The target is a DNA ligase D 3'-phosphoesterase domain-containing protein from Candidatus Aenigmatarchaeota archaeon.

Target sequence: MPEKKKIFVVHDHRSKQHHFDFRLQWKGSLKSWAIPKKIDPKNLTSRKLAIPTENHPLSYASFQGTIQEGYGKGTVKIWDSGEWEPISLKENKWVFTLKGKRLKGTFVLVRFPAGWLFFKKKS

Starting nanobody, numbered sequentially along the chain rather than by an antibody scheme: QVQLVETGGGLVQPGGSLKLSCAASGSSVTSYYMGWYRQAPGKQRELVATMNPRGNTLSEDSVKGRFTISRDNAKNTVYLQMNSLKPEDTAVYYCNAIRIGPYLQDYWGQGTQVTVSS

In silico complex, binder last:
């Protein structure tokens, strides 16, 4: 049986200020969150605020370059990418694996009324 | 743009309480994800509590039940009520304001020291 891969990408978005965009391929698009604070590969268990943003087309996963005008103006680079696999997907809690170059292992996106938190699950 | 000024830090005994204030100017606190972060010596700055623009709140597990973020929109001020303080809560506490727009807006106050010791 051929295994369908699901991709993730982390975009490093630089304009006047710097943030990360975390994107998961899901149901034909890139489900996306802005992560305003630096993702530090040396401290992935620290919980980061994640702000949901609009879905993007799958073709955006390979995008790098400069957005000249409007929302998202600035320079976008791929900071990490790879495959992801769901472990448990509930309305308010997504547990999944990432197989990236930098982000590897089990990660969590959990929703609270105030927003989402993104972090690596402690082993 | 918003400017943030924290007050209310100080020295307190274990089990005591403090209330931190973050006075904002230049823009309404209701336009931002407002938050309290702390940084102990030799450690990275970590999220303590946050409030979204609609007023919904979240506190980190290590402080849940002890610390509460709140705001007063008329005074354009955000608070952190800290109860049952422990020596582990010793840190500089920073107010933060985040808004996602055409680009990220991420503002910090200067911080206020909280020291919990006998």
């Amino acid at each position: 049986m051929p295994e369908k891969k699901k991709i993730f990408v982390v975009h490093d978005h630089r304009s006047k200020q710097h943030h990360f965009d975390f994107r998961l391929q899901w149901k034909g698009s890139l489900k996306s969150w802005a992560i305003p604070k630096k993702i530090d590969p040396k401290n992935l268990t620290s919980r980061k605020l994640a702000i949901p943003t609009e879905n993007h087309p799958l073709s955006y996963a390979s995008f790098q370059g400069t957005i000249q005008e409007g929302y998202g103006k600035g320079t976008v680079k791929i900071w990490d990418s790879g495959e992801w696999e769901p472990i448990s997907l509930k309305e308010n809690k997504w547990v999944f694996t990432l197989k990236g170059k930098r982000l590897k292992g089990t990660f969590v996106l959990v929703r609270f009324p105030a927003g989402w938190l993104f972090f690596k699950k402690k082993s | 743009q918003v400017q943030l000024v924290e007050t209310g830090g100080g020295l307190v005994q274990p089990g005591g309480s403090l209330k931190l204030s973050c006075a904002a100017s230049g823009s309404s606190v209701t336009s931002y994800y407002m938050g309290w972060y702390r940084q102990a010596p030799g450690k990275q700055r970590e999220l303590v509590a946050t409030m979204n623009p609609r007023g919904n709140t979240l506190s980190e597990d290590s402080v849940k039940g002890r610390f509460t973020i709140s705001r007063d929109n008329a005074k354009n001020t955000v608070y952190l009520q800290m109860n049952s303080l422990k020596p582990e809560d010793t840190a500089v506490y920073y107010c933060n304001a985040i808004r996602i727009g055409p680009y990220l807006q991420d503002y910090w106050g200067q911080g206020t020291q909280v020291t919990v010791s006998s």

All structures and effects on binding described here are computed predictions, not measurements.

## Design 1: position 52

The first swap, N to R at position 52 in CDR2, is predicted to impair binding severely. In the starting nanobody, N52 donates a hydrogen bond to the backbone of the target's P113 and rests against A114. With arginine there, the complex cannot be modelled reliably, so no new contacts can be described. A short amide plausibly suits this close approach to a target loop better than a long, charged side chain. The starting sequence remains the incumbent, the best design so far.

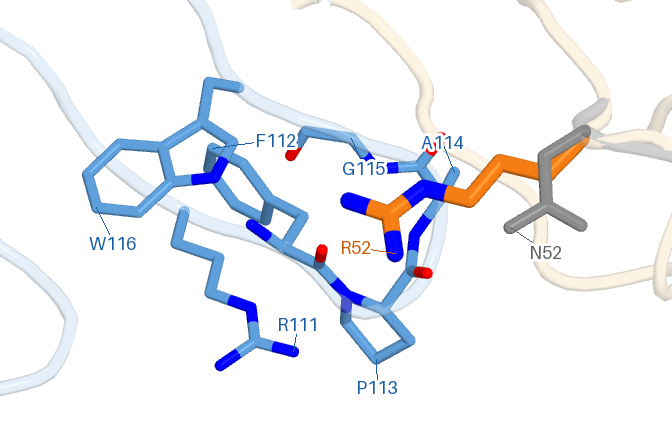
The swap of N to R at position 52, overlaid on the earlier pose near target residues R111 to W116, with the old side chain in gray, the new one in orange and the target in blue. In every panel, a dashed line is a polar contact in that particular model; some don't hold up in repeat predictions, and the text doesn't count them.

## Design 2: position 58

Swapping L to E at position 58, also in CDR2, brings a large predicted loss. The binder's L58 lies against the target's F112 and L117, and the glutamate variant has no dependable placement. The likely cost is that of pressing a carboxylate onto a nonpolar patch, where it would give up water without finding a compensating partner. L58 stays.

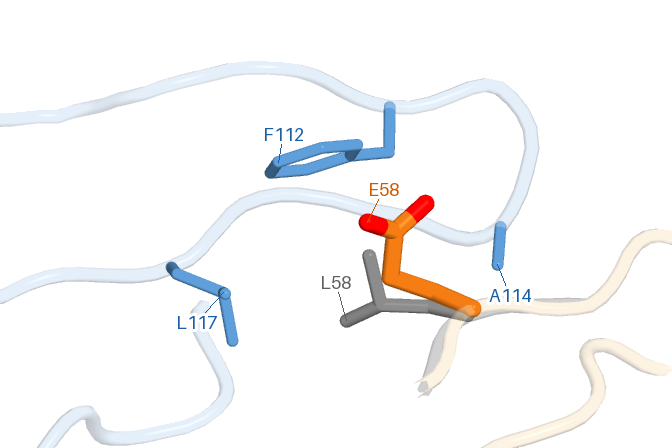
The swap of L to E at position 58, superimposed on the earlier pose beside the target's F112, A114 and L117.

## Design 3: positions 33 and 56

This design combines Y to A at position 33 with N to G at position 56, and the modelled interface deteriorates sharply. In the incumbent, Y33 of CDR1 covers the target's L49 and I51, while N56 of CDR2 leans on P113 and A114. Both swaps remove side-chain bulk, and the resulting binding mode is uncertain. Losing an aromatic ring from a hydrophobic surface could be costly, but the pair does not show which swap is responsible. Neither is kept.

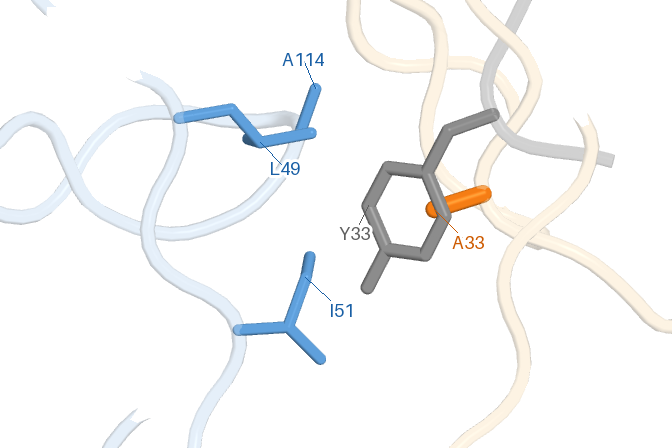
The swap of Y to A at position 33, with the target's L49, I51 and A114.

## Design 4: position 106

With D to I at position 106 in CDR3, the nanobody comes out far behind in the prediction. D106 forms a salt bridge with the target's K37, and meets the target's Q17 through both packing and a backbone hydrogen bond. The isoleucine variant yields no trustworthy pose. Since isoleucine cannot pair with a lysine's positive charge, the missing salt bridge is a reasonable explanation. The incumbent keeps its aspartate.

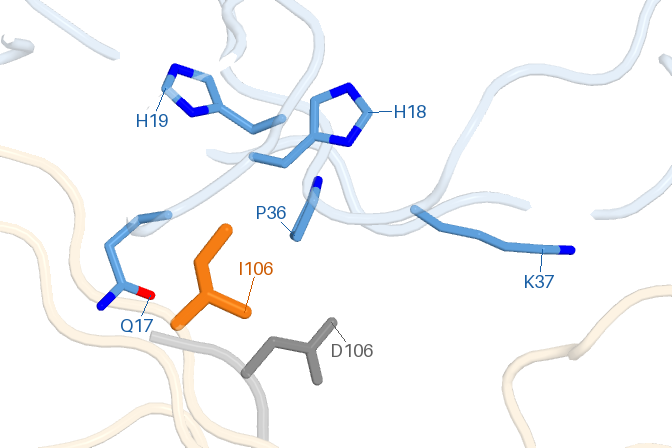
The swap of D to I at position 106, with the target's Q17, H18, H19, P36 and K37.

## Design 5: position 33

A single swap of Y to M at position 33 produces a large predicted loss. The tyrosine's contacts with the target's L49 and I51 give way to a complex too uncertain to interpret. Methionine is hydrophobic and fairly large, so these properties alone seem insufficient. The site may need the broad, rigid face of a ring, and Y33 is retained.

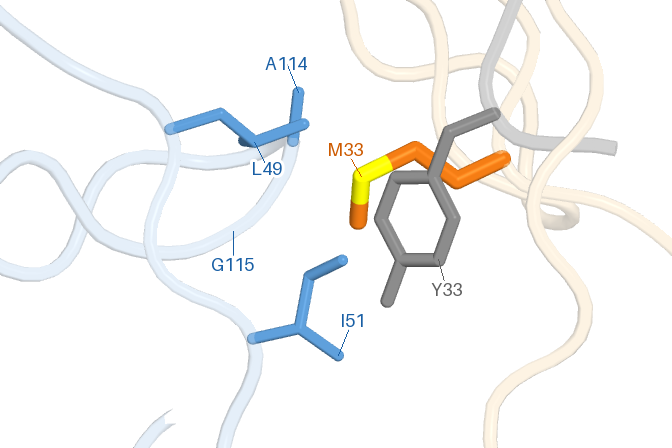
The swap of Y to M at position 33, with the target's L49, I51, A114 and G115.

## Design 6: positions 33 and 58

Y to A at position 33 is now paired with L to F at position 58, and together they are predicted to impair binding greatly. The swaps alter the residues that cover the target's L49 and I51 and its F112 and L117, respectively, and no convincing pose emerges. Every design lacking Y33 has fared badly, which points toward the tyrosine. Whether phenylalanine would be tolerated alone at position 58 remains open, and the incumbent stands.

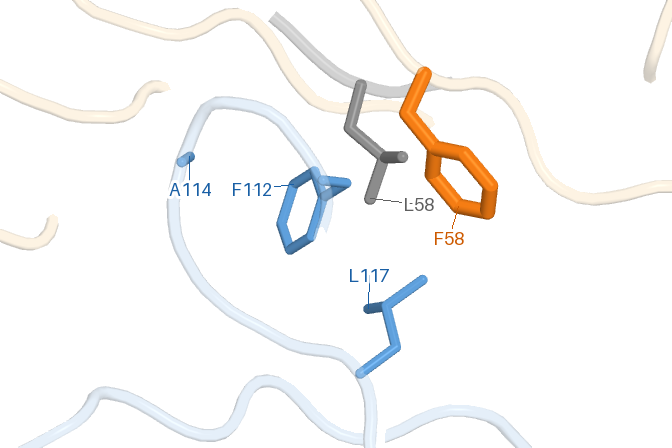
The swap of L to F at position 58, with the target's F112, A114 and L117.

## Design 7: position 101

The modelled interface improves when CDR3 receives a swap of G to A at position 101. The contacts do not explain this result. G101 only grazes the target's Y71, and A101 makes no persistent contact. Nearby, the binder's P102 loses its main-chain hydrogen bond to the target's G72, and the binder's Y103 stops packing against the target's K16. Alanine allows fewer backbone conformations than glycine and might alter how the loop settles, but that is conjecture. This design becomes the incumbent.

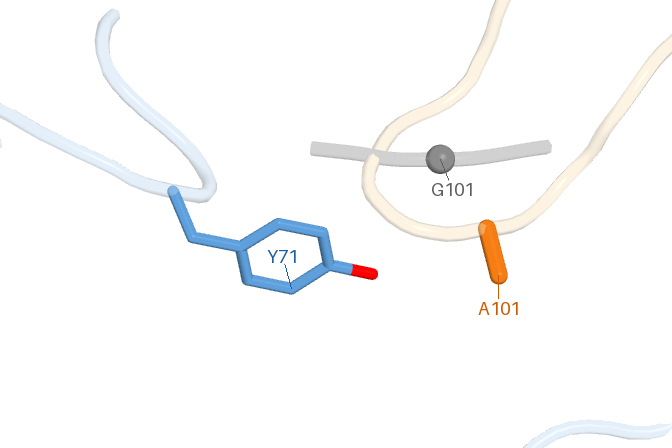
The swap of G to A at position 101, with the target's Y71.

## Design 8: position 98

Swapping I to M at position 98 leaves the design far behind the new incumbent in the prediction. I98, in CDR3, sits against the target's P36, whereas the methionine variant cannot be placed with any assurance. As at position 33, methionine is a poor substitute for another hydrophobic residue. The compact, branched isoleucine may fit the proline ring better or help brace the base of the loop. It stays in place.

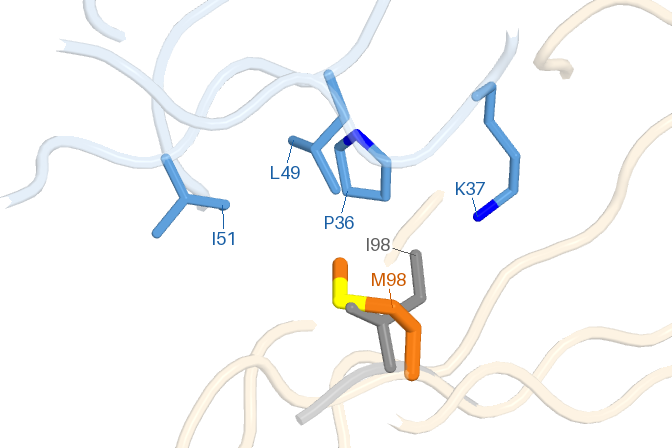
The swap of I to M at position 98, with the target's P36, K37, L49 and I51.

## Design 9: positions 52 and 100

A large predicted loss follows from N to G at position 52 together with I to R at position 100. Glycine removes the amide that bonds to the backbone of the target's P113 and touches A114. Arginine introduces a charge where I100 of CDR3 meets the target's nonpolar I51. Either could be harmful, and with both present and no reliable pose, their effects cannot be separated. Both swaps are dropped.

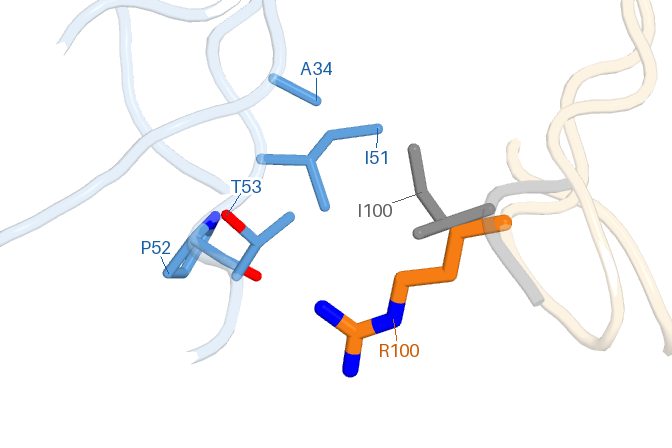
The swap of I to R at position 100, overlaid on the earlier pose near the target's A34, I51, P52 and T53.

## Design 10: position 102

The swap of P to G at position 102 is predicted to impair binding. Little changes in direct contact, since the incumbent's P102 merely brushes the target's Y71 and glycine has no lasting partner. The explanation may lie within CDR3 itself, where the most constrained residue is exchanged for the most flexible, possibly leaving the loop less well organized. P102 is kept.

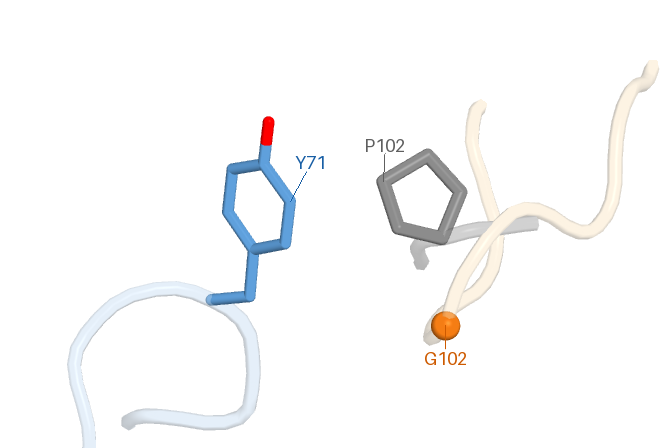
The swap of P to G at position 102, with the target's Y71.

## Design 11: position 104

L to F at position 104 gives a predicted gain. The binder's L104 packs against the target's H19 and P36, and phenylalanine preserves those contacts while extending to Q17 and H18. A flat aromatic ring is well suited to lying against histidine and proline rings, and the wider coverage probably accounts for the gain. The new incumbent carries both A101 and F104.

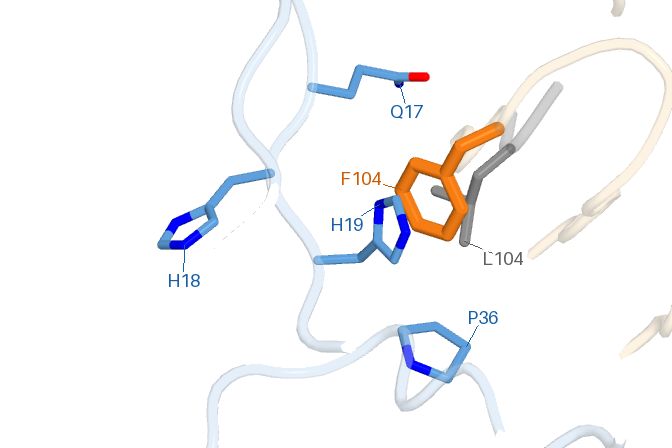
The swap of L to F at position 104, with the target's Q17, H18, H19 and P36.

## Design 12: position 101

Reverting A to G at position 101 leaves the prediction essentially unchanged. In this incumbent, A101 has only a marginal contact with the target's Y71, and the restored glycine has no consistent one. The salt bridge between the binder's D61 and the target's R47 also disappears, without evident cost. The earlier advantage of alanine therefore does not recur alongside F104, and should not be read as a firm preference. The incumbent, with A101, is retained.

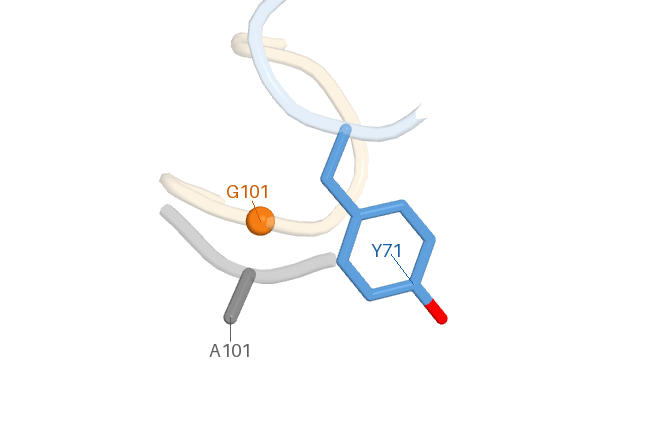
The swap of A to G at position 101, with the target's Y71.

## Design 13: position 100

With I to L at position 100, the nanobody comes out ahead in the prediction. Isoleucine touches the target's I51, while leucine reaches both I51 and A34. The two side chains have the same composition, but leucine branches farther from the backbone, which appears to put its methyl groups where they cover more of this nonpolar strand surface. L100 joins the incumbent.

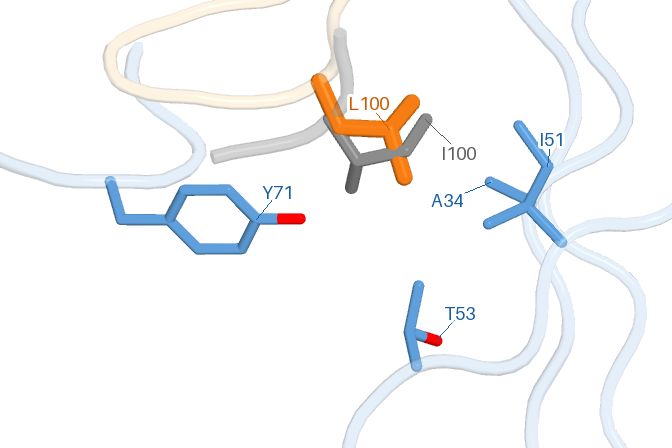
The swap of I to L at position 100, with the target's A34, I51, T53 and Y71.

## Design 14: position 100

The modelled interface deteriorates on swapping L to V at position 100. Valine still meets the target's I51 but no longer reaches A34. Elsewhere, the binder's F104 loses contact with the target's H18, and the binder's Y103 gains one with Y71 of the target. Both valine and isoleucine branch next to the backbone and miss A34, supporting the inference that leucine's reach is what matters. L100 remains.

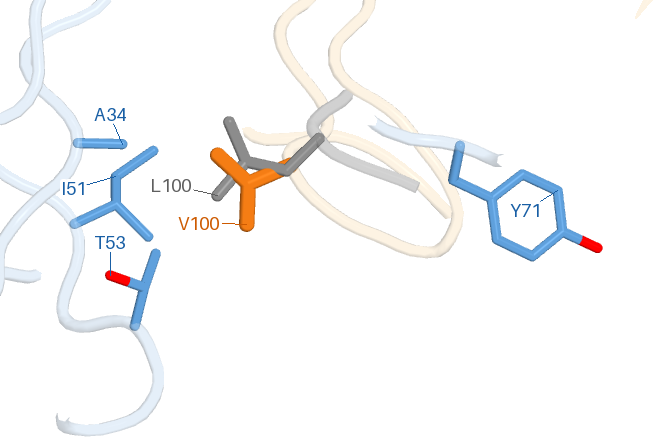
The swap of L to V at position 100, with the target's A34, I51, T53 and Y71.

## Design 15: position 106

Swapping D to S at position 106 is predicted to impair binding severely. Serine preserves the backbone hydrogen bond with the target's Q17 but loses the salt bridge to K37. The binder's N96 also loses its hydrogen bond to that lysine, and its F104 no longer contacts the target's H18. Since nonpolar isoleucine and polar serine both fare so poorly, the negative charge seems to be the essential feature, perhaps holding K37 where other binder residues can engage it. D106 is kept.

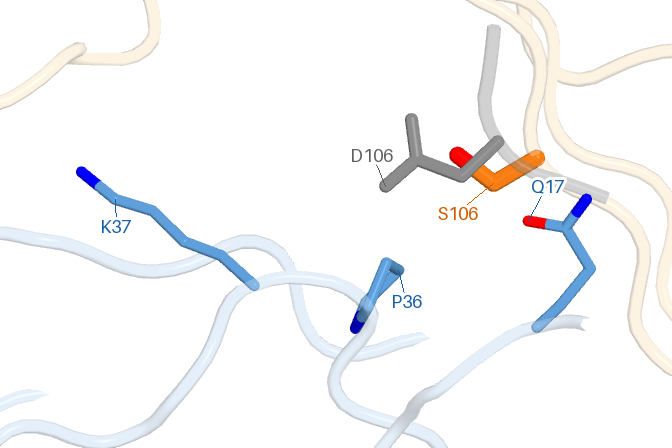
The swap of D to S at position 106, with the target's Q17, P36 and K37.

## Design 16: position 104

F to R at position 104 results in a large predicted loss. The phenylalanine spans the target's Q17, H18, H19 and P36, whereas the arginine variant has no well-defined binding mode. This site accepts leucine and favors phenylalanine, so it appears to need nonpolar surface as well as size. A positive charge near the target's K37 might be a further penalty. The incumbent is unchanged.

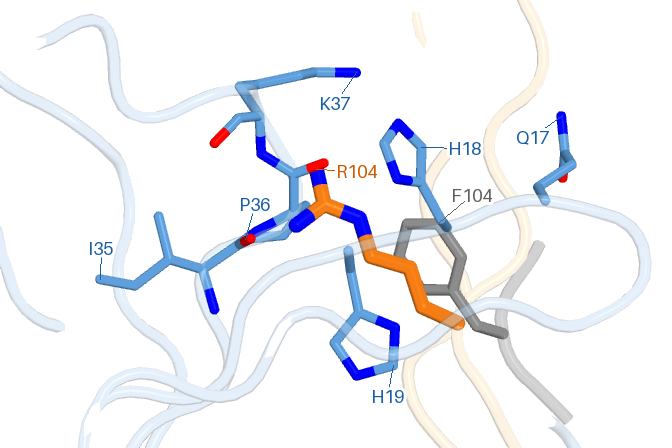
The swap of F to R at position 104, superimposed on the earlier pose beside the target's Q17, H18, H19, I35, P36 and K37.

## Design 17: positions 56 and 59

Two CDR2 swaps, N to G at position 56 and S to W at position 59, are together predicted to improve binding. G56 only skims the target's P113 and A114, against which asparagine packed. W59, however, lies against the target's F112, where serine had no stable contact. Between the swapped sites, the binder's T57 gains a main-chain hydrogen bond with the target's A114, and its L58 extends onto G115 and W116 of the target.

Glycine may let this segment settle closer while tryptophan adds aromatic packing, although neither swap can be credited alone. The result also shows that G56 can be tolerated, which makes the loss of Y33 the likelier problem in design 3. Both swaps enter the incumbent.

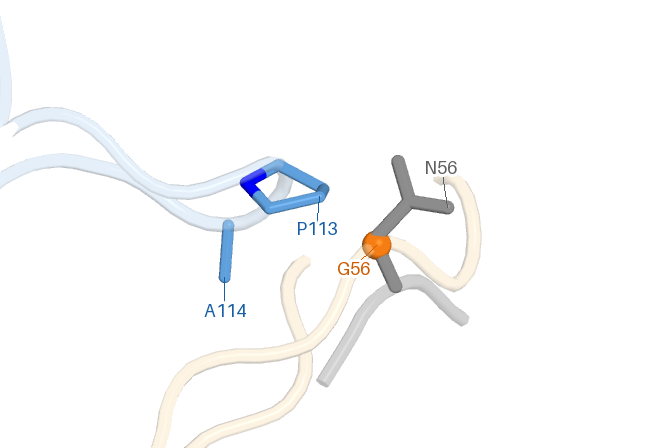
The swap of N to G at position 56, with the target's P113 and A114.

## Design 18: positions 56 and 104

Reverting G to N at position 56 and F to L at position 104 puts the design behind in the prediction. N56 again packs against the target's P113 and A114, but the binder's N52 loses its hydrogen bond to the P113 backbone, and its L58 loses contact with the target's W116. L104 touches the target's Q17, H18 and H19 while missing P36. Added packing between the binder's Q44 and the target's N43 does not make up the difference. The loss agrees with the earlier preference for F104, so it does not establish a separate benefit of G56. Neither reversion is kept.

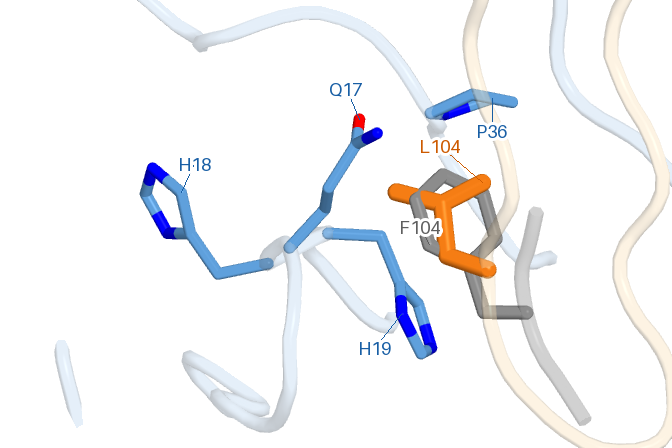
The swap of F to L at position 104, with the target's Q17, H18, H19 and P36.

## What the predictions favor

The best design overall is design 17, which carries G56, W59, L100, A101 and F104. It comes out far ahead of the starting nanobody in the prediction, and its interface is modelled with confidence.

Final sequence: QVQLVETGGGLVQPGGSLKLSCAASGSSVTSYYMGWYRQAPGKQRELVATMNPRGGTLWEDSVKGRFTISRDNAKNTVYLQMNSLKPEDTAVYYCNAIRLAPYFQDYWGQGTQVTVSS

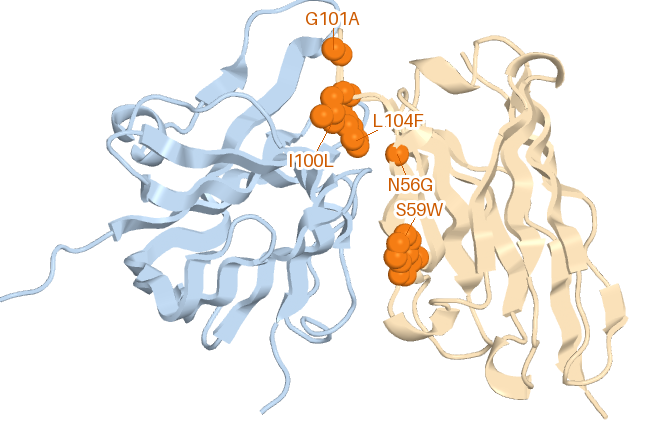
The whole final complex, with the target in pale blue, the binder in pale orange and the side chains that differ from the start as orange spheres.

The predictions favor carefully shaped hydrophobic side chains over the target's exposed nonpolar surfaces. Binder positions 33 and 100 cover the target's I51, with tyrosine preferred at 33 and leucine, which also reaches A34, at 100. Isoleucine at 98 and phenylalanine at 104 meet the target's P36, the latter spreading over Q17 to H19. In CDR2, L58 covers the target's F112 and G115 to L117, while G56 and W59 are supported as a pair.

Among polar contacts, the predictions favor an acidic residue at binder position 106, facing the target's K37 alongside the binder's Y37, N96 and W108, and asparagine at 52 for the target's P113 backbone. The framework contacts of Q44 with the target's D40 and N43, and of E60 and D61 with its R47, are present but untested by swaps. Proline is preferred to glycine at binder position 102, whereas the evidence at 101 is weak.

The changes to avoid are those that put a charge at binder positions 52, 58 or 104, remove the charge at 106, shorten L100, or substitute flexible methionine for Y33 or I98.